A minibinder and its variants against a Mycena ricin B lectin domain

The target was a ricin B lectin domain-containing protein from Mycena, possibly a single domain of it. All structures and binding effects described here were predicted by computer, and none was measured in a laboratory.

Target sequence: MFSKIFTLGLAALTFVSAAPATGFQSPMGISCNVHVQSVGASAASYSLDAGRYRILDVSTNSWLRGYTPDVPLYVSLTREFPGPFAEWDVKPAKEGAFTIRNVGLDSSVYVGNDKTILVGPKQDPVPFAIEAAGDDTFVVKSVNADLVWTLKTPGRVRSEVQLSPEQGKEAQRWKFIKLDDN

Starting design: SLTLTEKEYRASKSILSPVKAFLKRAKAAVKAAGGGPEAKRAIKALDVAKKSVVEMKLIIREIKQDLEMQ

The starting design was a 70-residue minibinder that met the target with two helices. On helix 1, E8, S12 and I15 lay against target Y67, and E8 formed a salt bridge with target R158. Helix 2 ran across target F81, F85 and Y67, covering them with V54, M56, L58, I59 and I63. Among its acidic residues, E55 paired with target R65, E62 hydrogen-bonded to target Y74, S76 and T78, and D66 paired with target R156 and R158. All changes below were made in the binder.

1. Changing S to Y at position 12 in helix 1 and E to Q at position 55 in helix 2 was predicted to impair binding severely. S12 had rested on target Y67, while E55 had bridged to target R65 and hydrogen-bonded to the backbone of the target loop at G83, F85 and A86. The variant could not be placed reliably, and the two effects could not be separated.

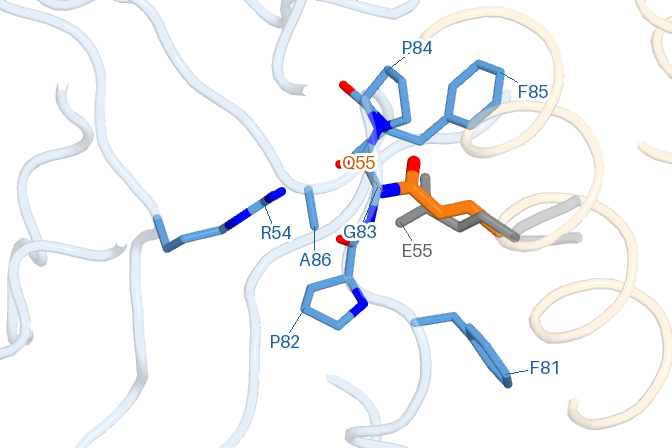
E to Q at position 55, overlaid on the earlier pose, with the old side chain gray, the new one orange and target residues including G83, F85 and A86 blue. Throughout, dashed lines are the polar contacts of just the one model drawn; the discussion ignores those that don't recur across predictions.

2. A variant with E to Q at position 38 and E to L at position 55, both in helix 2, was far inferior to the start by the score. No dependable binding mode emerged. E38 had made no lasting contact, so the likelier cause was leucine's inability to form the polar bonds of E55.

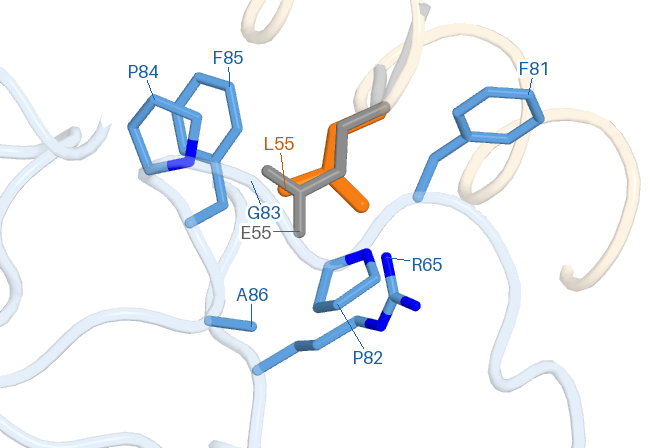
E to L at position 55, overlaid on the earlier pose near target R65 and residues F81 to A86.

3. Together, V to N at position 48 and I to V at position 60, in helix 2, were predicted to be about neutral. V48 had leaned on target M28, whereas N48 only grazed target P84 in a shifted pose. Position 60 stayed off the interface, and the start remained the best design so far.

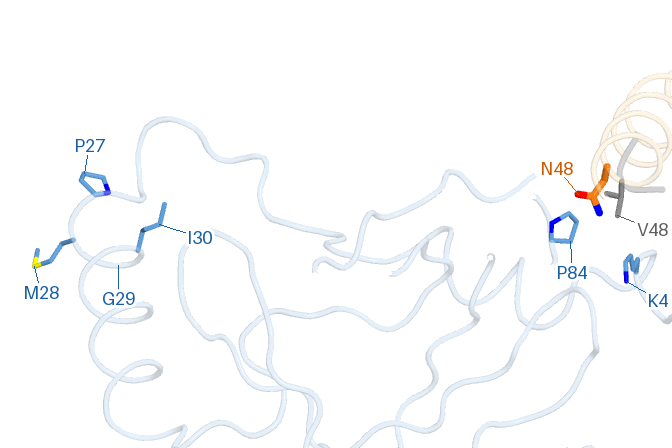
V to N at position 48, with target M28, I30 and P84.

4. The change of V to A at position 54 in helix 2 was predicted to diminish binding. Alanine still touched target F81, but its smaller side chain presumably covered less of the ring. The binder also shifted, and its E62 lost a hydrogen bond to the backbone of target T78. Valine was kept.

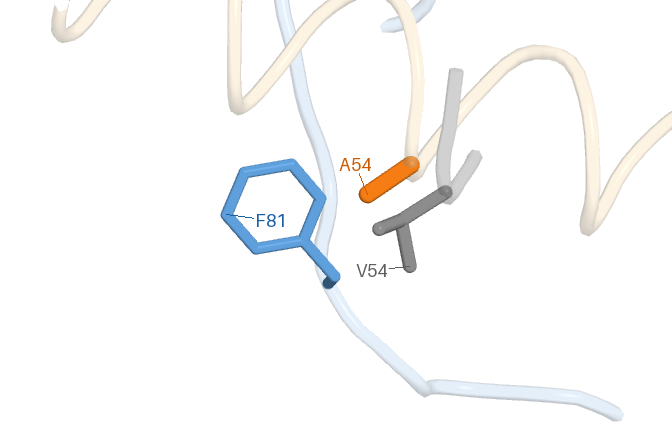
V to A at position 54, beside target F81.

5. On its own, E to N at position 55 was predicted to be strongly deleterious. The variant had no trustworthy placement. Being shorter and uncharged, asparagine could not keep the salt bridge with target R65 and probably fell short of the loop backbone.

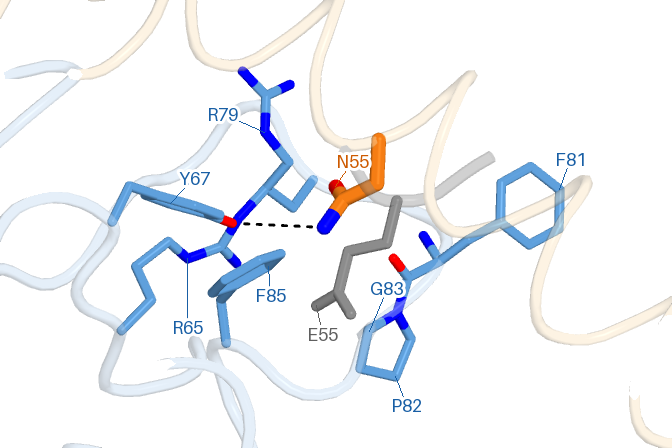
E to N at position 55, with target R65, G83 and F85.

6. Changing only E to Q at position 55 was predicted to diminish binding sharply, so this change sufficed for a loss like that of variant 1. The pose was again uncertain. Glutamine matches glutamate in length, which suggested that the site needed the charged carboxylate itself.

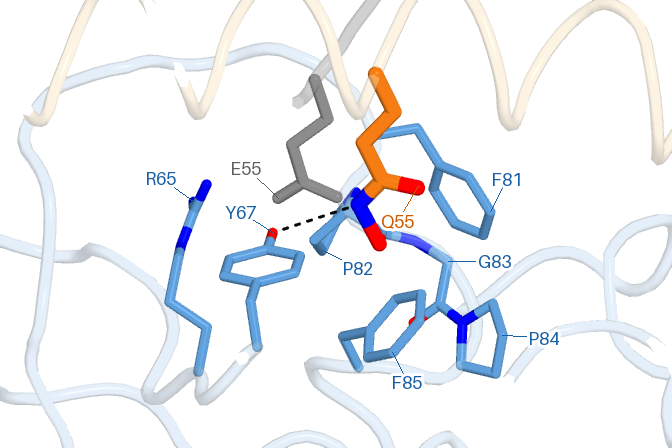
E to Q at position 55, with target R65, Y67 and F85.

7. The change of Q to L at position 65, late in helix 2, was predicted to improve binding. Glutamine had found no stable partner, whereas leucine settled against target V157 as the pose adjusted. The added hydrophobic contact plausibly explained the gain, and this variant became the best design so far.

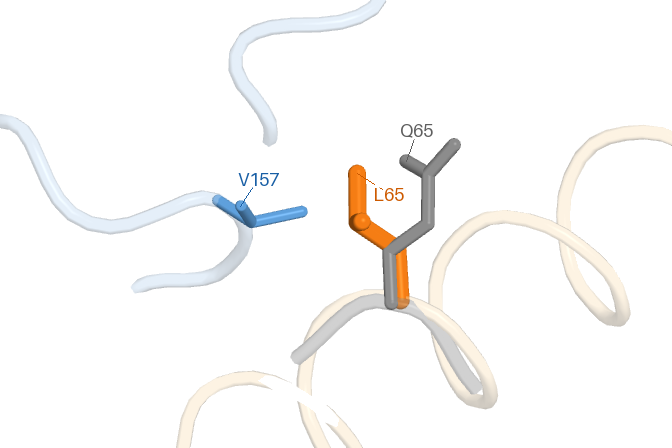
Q to L at position 65, beside target V157.

8. Adding K to A at position 44 and E to W at position 55, in helix 2, gave a variant far inferior by the score to variant 7. By then K44 had no persistent contact to lose. The complex could not be modelled with confidence, probably because a bulky ring had replaced the carboxylate between target R65 and the loop.

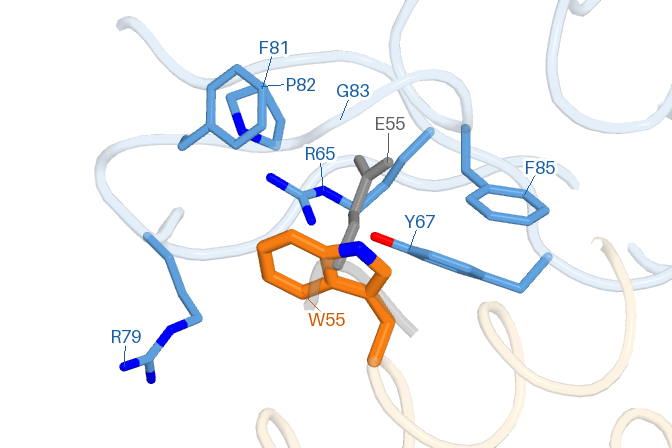
E to W at position 55, with target R65, F81 and F85.

9. Binding was predicted to be greatly impaired by E to I at position 62 in helix 2. The glutamate had hydrogen-bonded to target Y74, S76 and T78, all of which carry hydroxyl groups. An isoleucine side chain cannot make such bonds, which may be why no reliable pose was found.

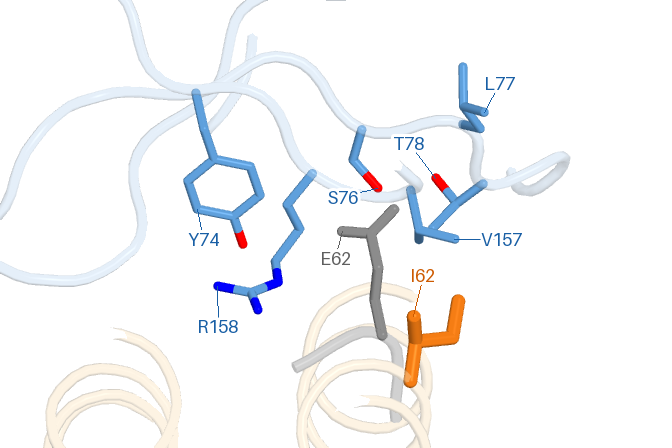
E to I at position 62, with target Y74, S76 and T78.

10. The change of E to D at position 55 was predicted to be highly deleterious, and variant 7 stayed in place. Aspartate kept the charge but was one methylene shorter, and the binder's placement became uncertain. Engaging both target R65 and the loop backbone apparently required reach as well as charge.

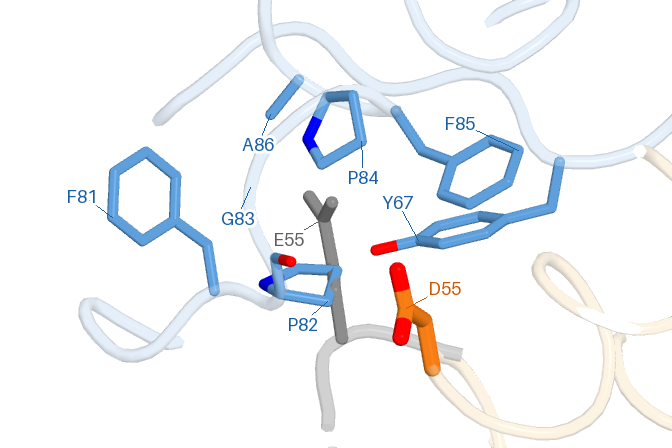
E to D at position 55, with target G83, F85 and A86.

11. Combining P to S at position 18 in helix 1 with G to S at position 35 in the connecting loop was predicted to boost binding greatly. S18 only brushed target A12 and S35 had no steady partner, so their contacts explained little. Removing a proline may have regularized the helix, though neither change was tested alone. In the shifted pose, binder A11 reached target T68 and binder I15 reached target F85, while helix 2 lost some packing. Both changes were carried forward.

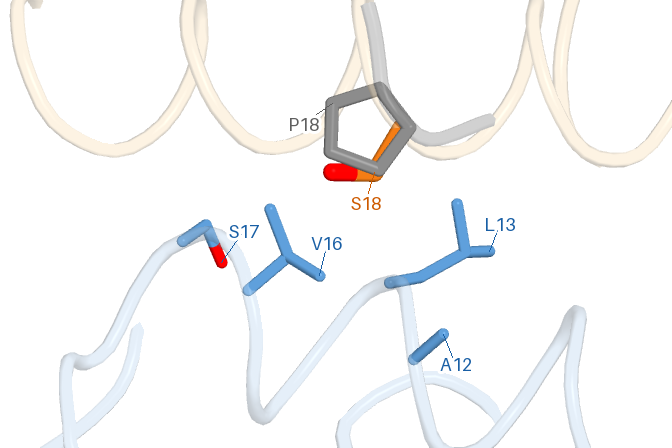
P to S at position 18, with the old binder overlaid on the new pose near target A12, L13 and V16.

12. The next variant carried K to I at position 7, A to T at position 11 and F to D at position 22 in helix 1, plus S to D at position 35 in the loop. It was superior by the score and became the best design so far. T11 kept the contact with target T68, D22 gave up that of F22 with target L13, and positions 7 and 35 stayed unengaged. As the pose moved, binder E62 gained a salt bridge with target R65, and binder K51 and L58 met target P84 and F81, respectively. These contacts may have helped, but no single change could be credited.

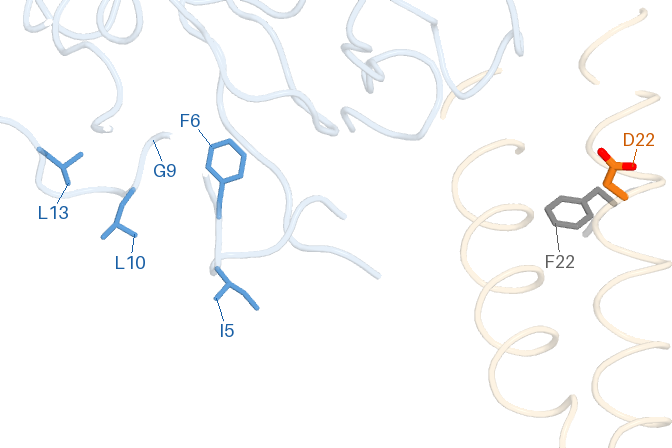
F to D at position 22, with target F6, L10 and L13.

13. Changing E to G at position 8 in helix 1 and E to M at position 55 was predicted to impair binding heavily relative to variant 12. E8 had touched target V71 and paired with target R158, so both changes removed salt-bridging groups. No credible pose remained, as with earlier replacements of E55.

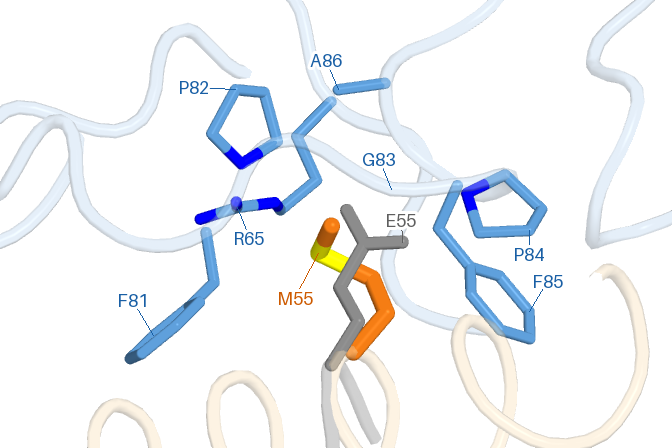
E to M at position 55, overlaid on the earlier pose near target R65, G83 and F85.

14. The pairing of T to I at position 5 with E to Q at position 8, early in helix 1, was predicted to be roughly neutral and was not kept. Position 5 still only skimmed target R158. Q8 stayed against target V71 and hydrogen-bonded to target Y74 and R158, which may have offset the lost salt bridge.

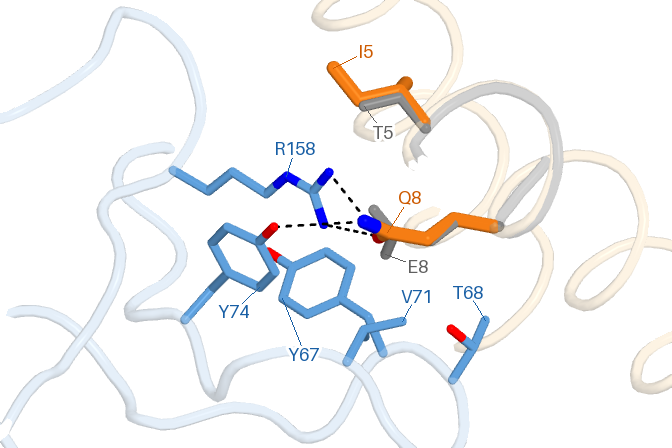
E to Q at position 8 and T to I at position 5, with target V71, Y74 and R158.

15. A variant combining E to I at position 8, E to L at position 55, I to R at position 63 and D to E at position 66 was far inferior by the score. It had no well-defined pose. On helix 2, I63 had covered target Y67 and D66 had paired with target R158. Losing E55 could have accounted for the result, leaving the other effects unknown.

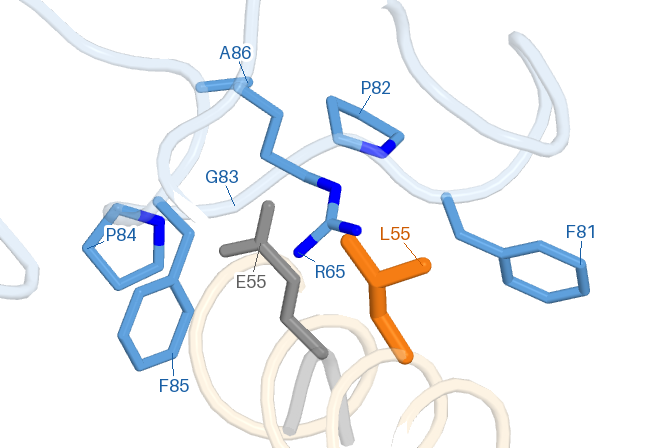
E to L at position 55, with target R65, F85 and A86.

16. Together, S to P at position 18, V to P at position 48, E to Y at position 55 and M to L at position 56 were predicted to be severely deleterious. S18 and V48 had made little or no contact, while M56 had rested on target F85. The binder could not be positioned confidently, probably because E55 was gone and perhaps because prolines strained both helices.

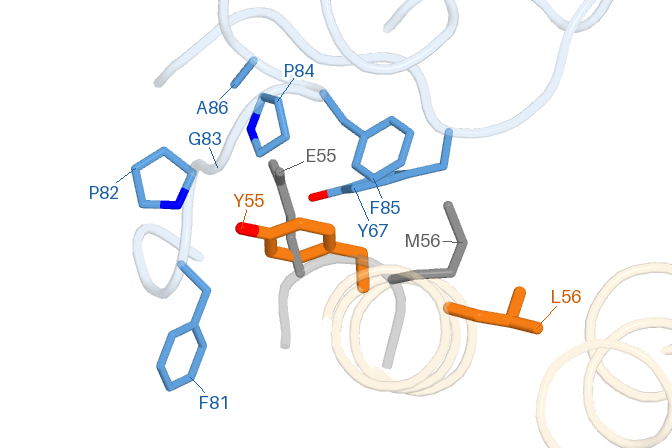
E to Y at position 55 and M to L at position 56, with target Y67, F81 and F85.

17. Changing T to Q at position 11 in helix 1 and M to E at position 69 at the end of helix 2 left predicted binding about the same. Both positions kept their packing, on target T68 and R156 respectively. Q11 added a hydrogen bond to T68 and touched target P69, and E69 formed a salt bridge with R156. Competition from water may have cancelled the benefit of these polar bonds, and neither change was kept.

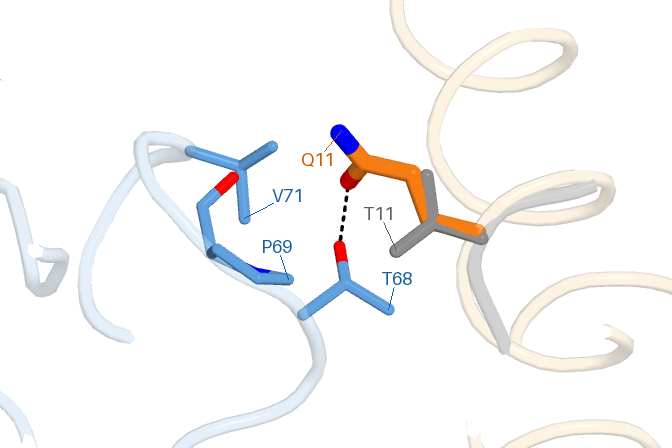
T to Q at position 11, with the old binder overlaid on the new pose near target T68, P69 and V71.

The best design overall was variant 12, which was far superior to the start by the score and had a confidently modelled interface. It differed from the start in carrying I7, T11, S18, D22, D35 and L65.

Final design: SLTLTEIEYRTSKSILSSVKADLKRAKAAVKAAGDGPEAKRAIKALDVAKKSVVEMKLIIREIKLDLEMQ

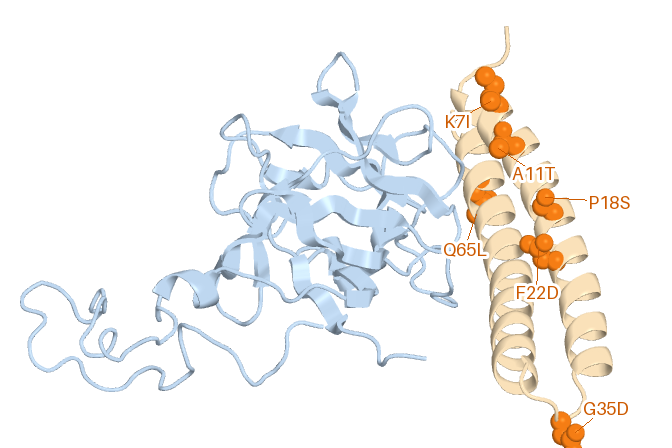
The whole final complex, with the target pale blue, the binder pale orange and side chains that differ from the start as orange spheres.

The predictions favored a binder anchored by two glutamates on helix 2. E55 joined target R65 to the backbone of G83, F85 and A86, and seemed to need both its charge and its length. E62 supplied a polar partner for target Y67, S76 and T78 in the final pose. Around them, the favored design placed hydrophobic side chains, with V54 and L58 on target F81, I15, M56 and I59 on target F85, I63 on target Y67, and L65 on target V157. Positions 8, 11 and 69 appeared more tolerant, and new polar bonds there brought no predicted gain. The predictions argued against any replacement of E55, a nonpolar residue such as isoleucine at position 62, shrinking position 54 to alanine and, less certainly, proline within the helices.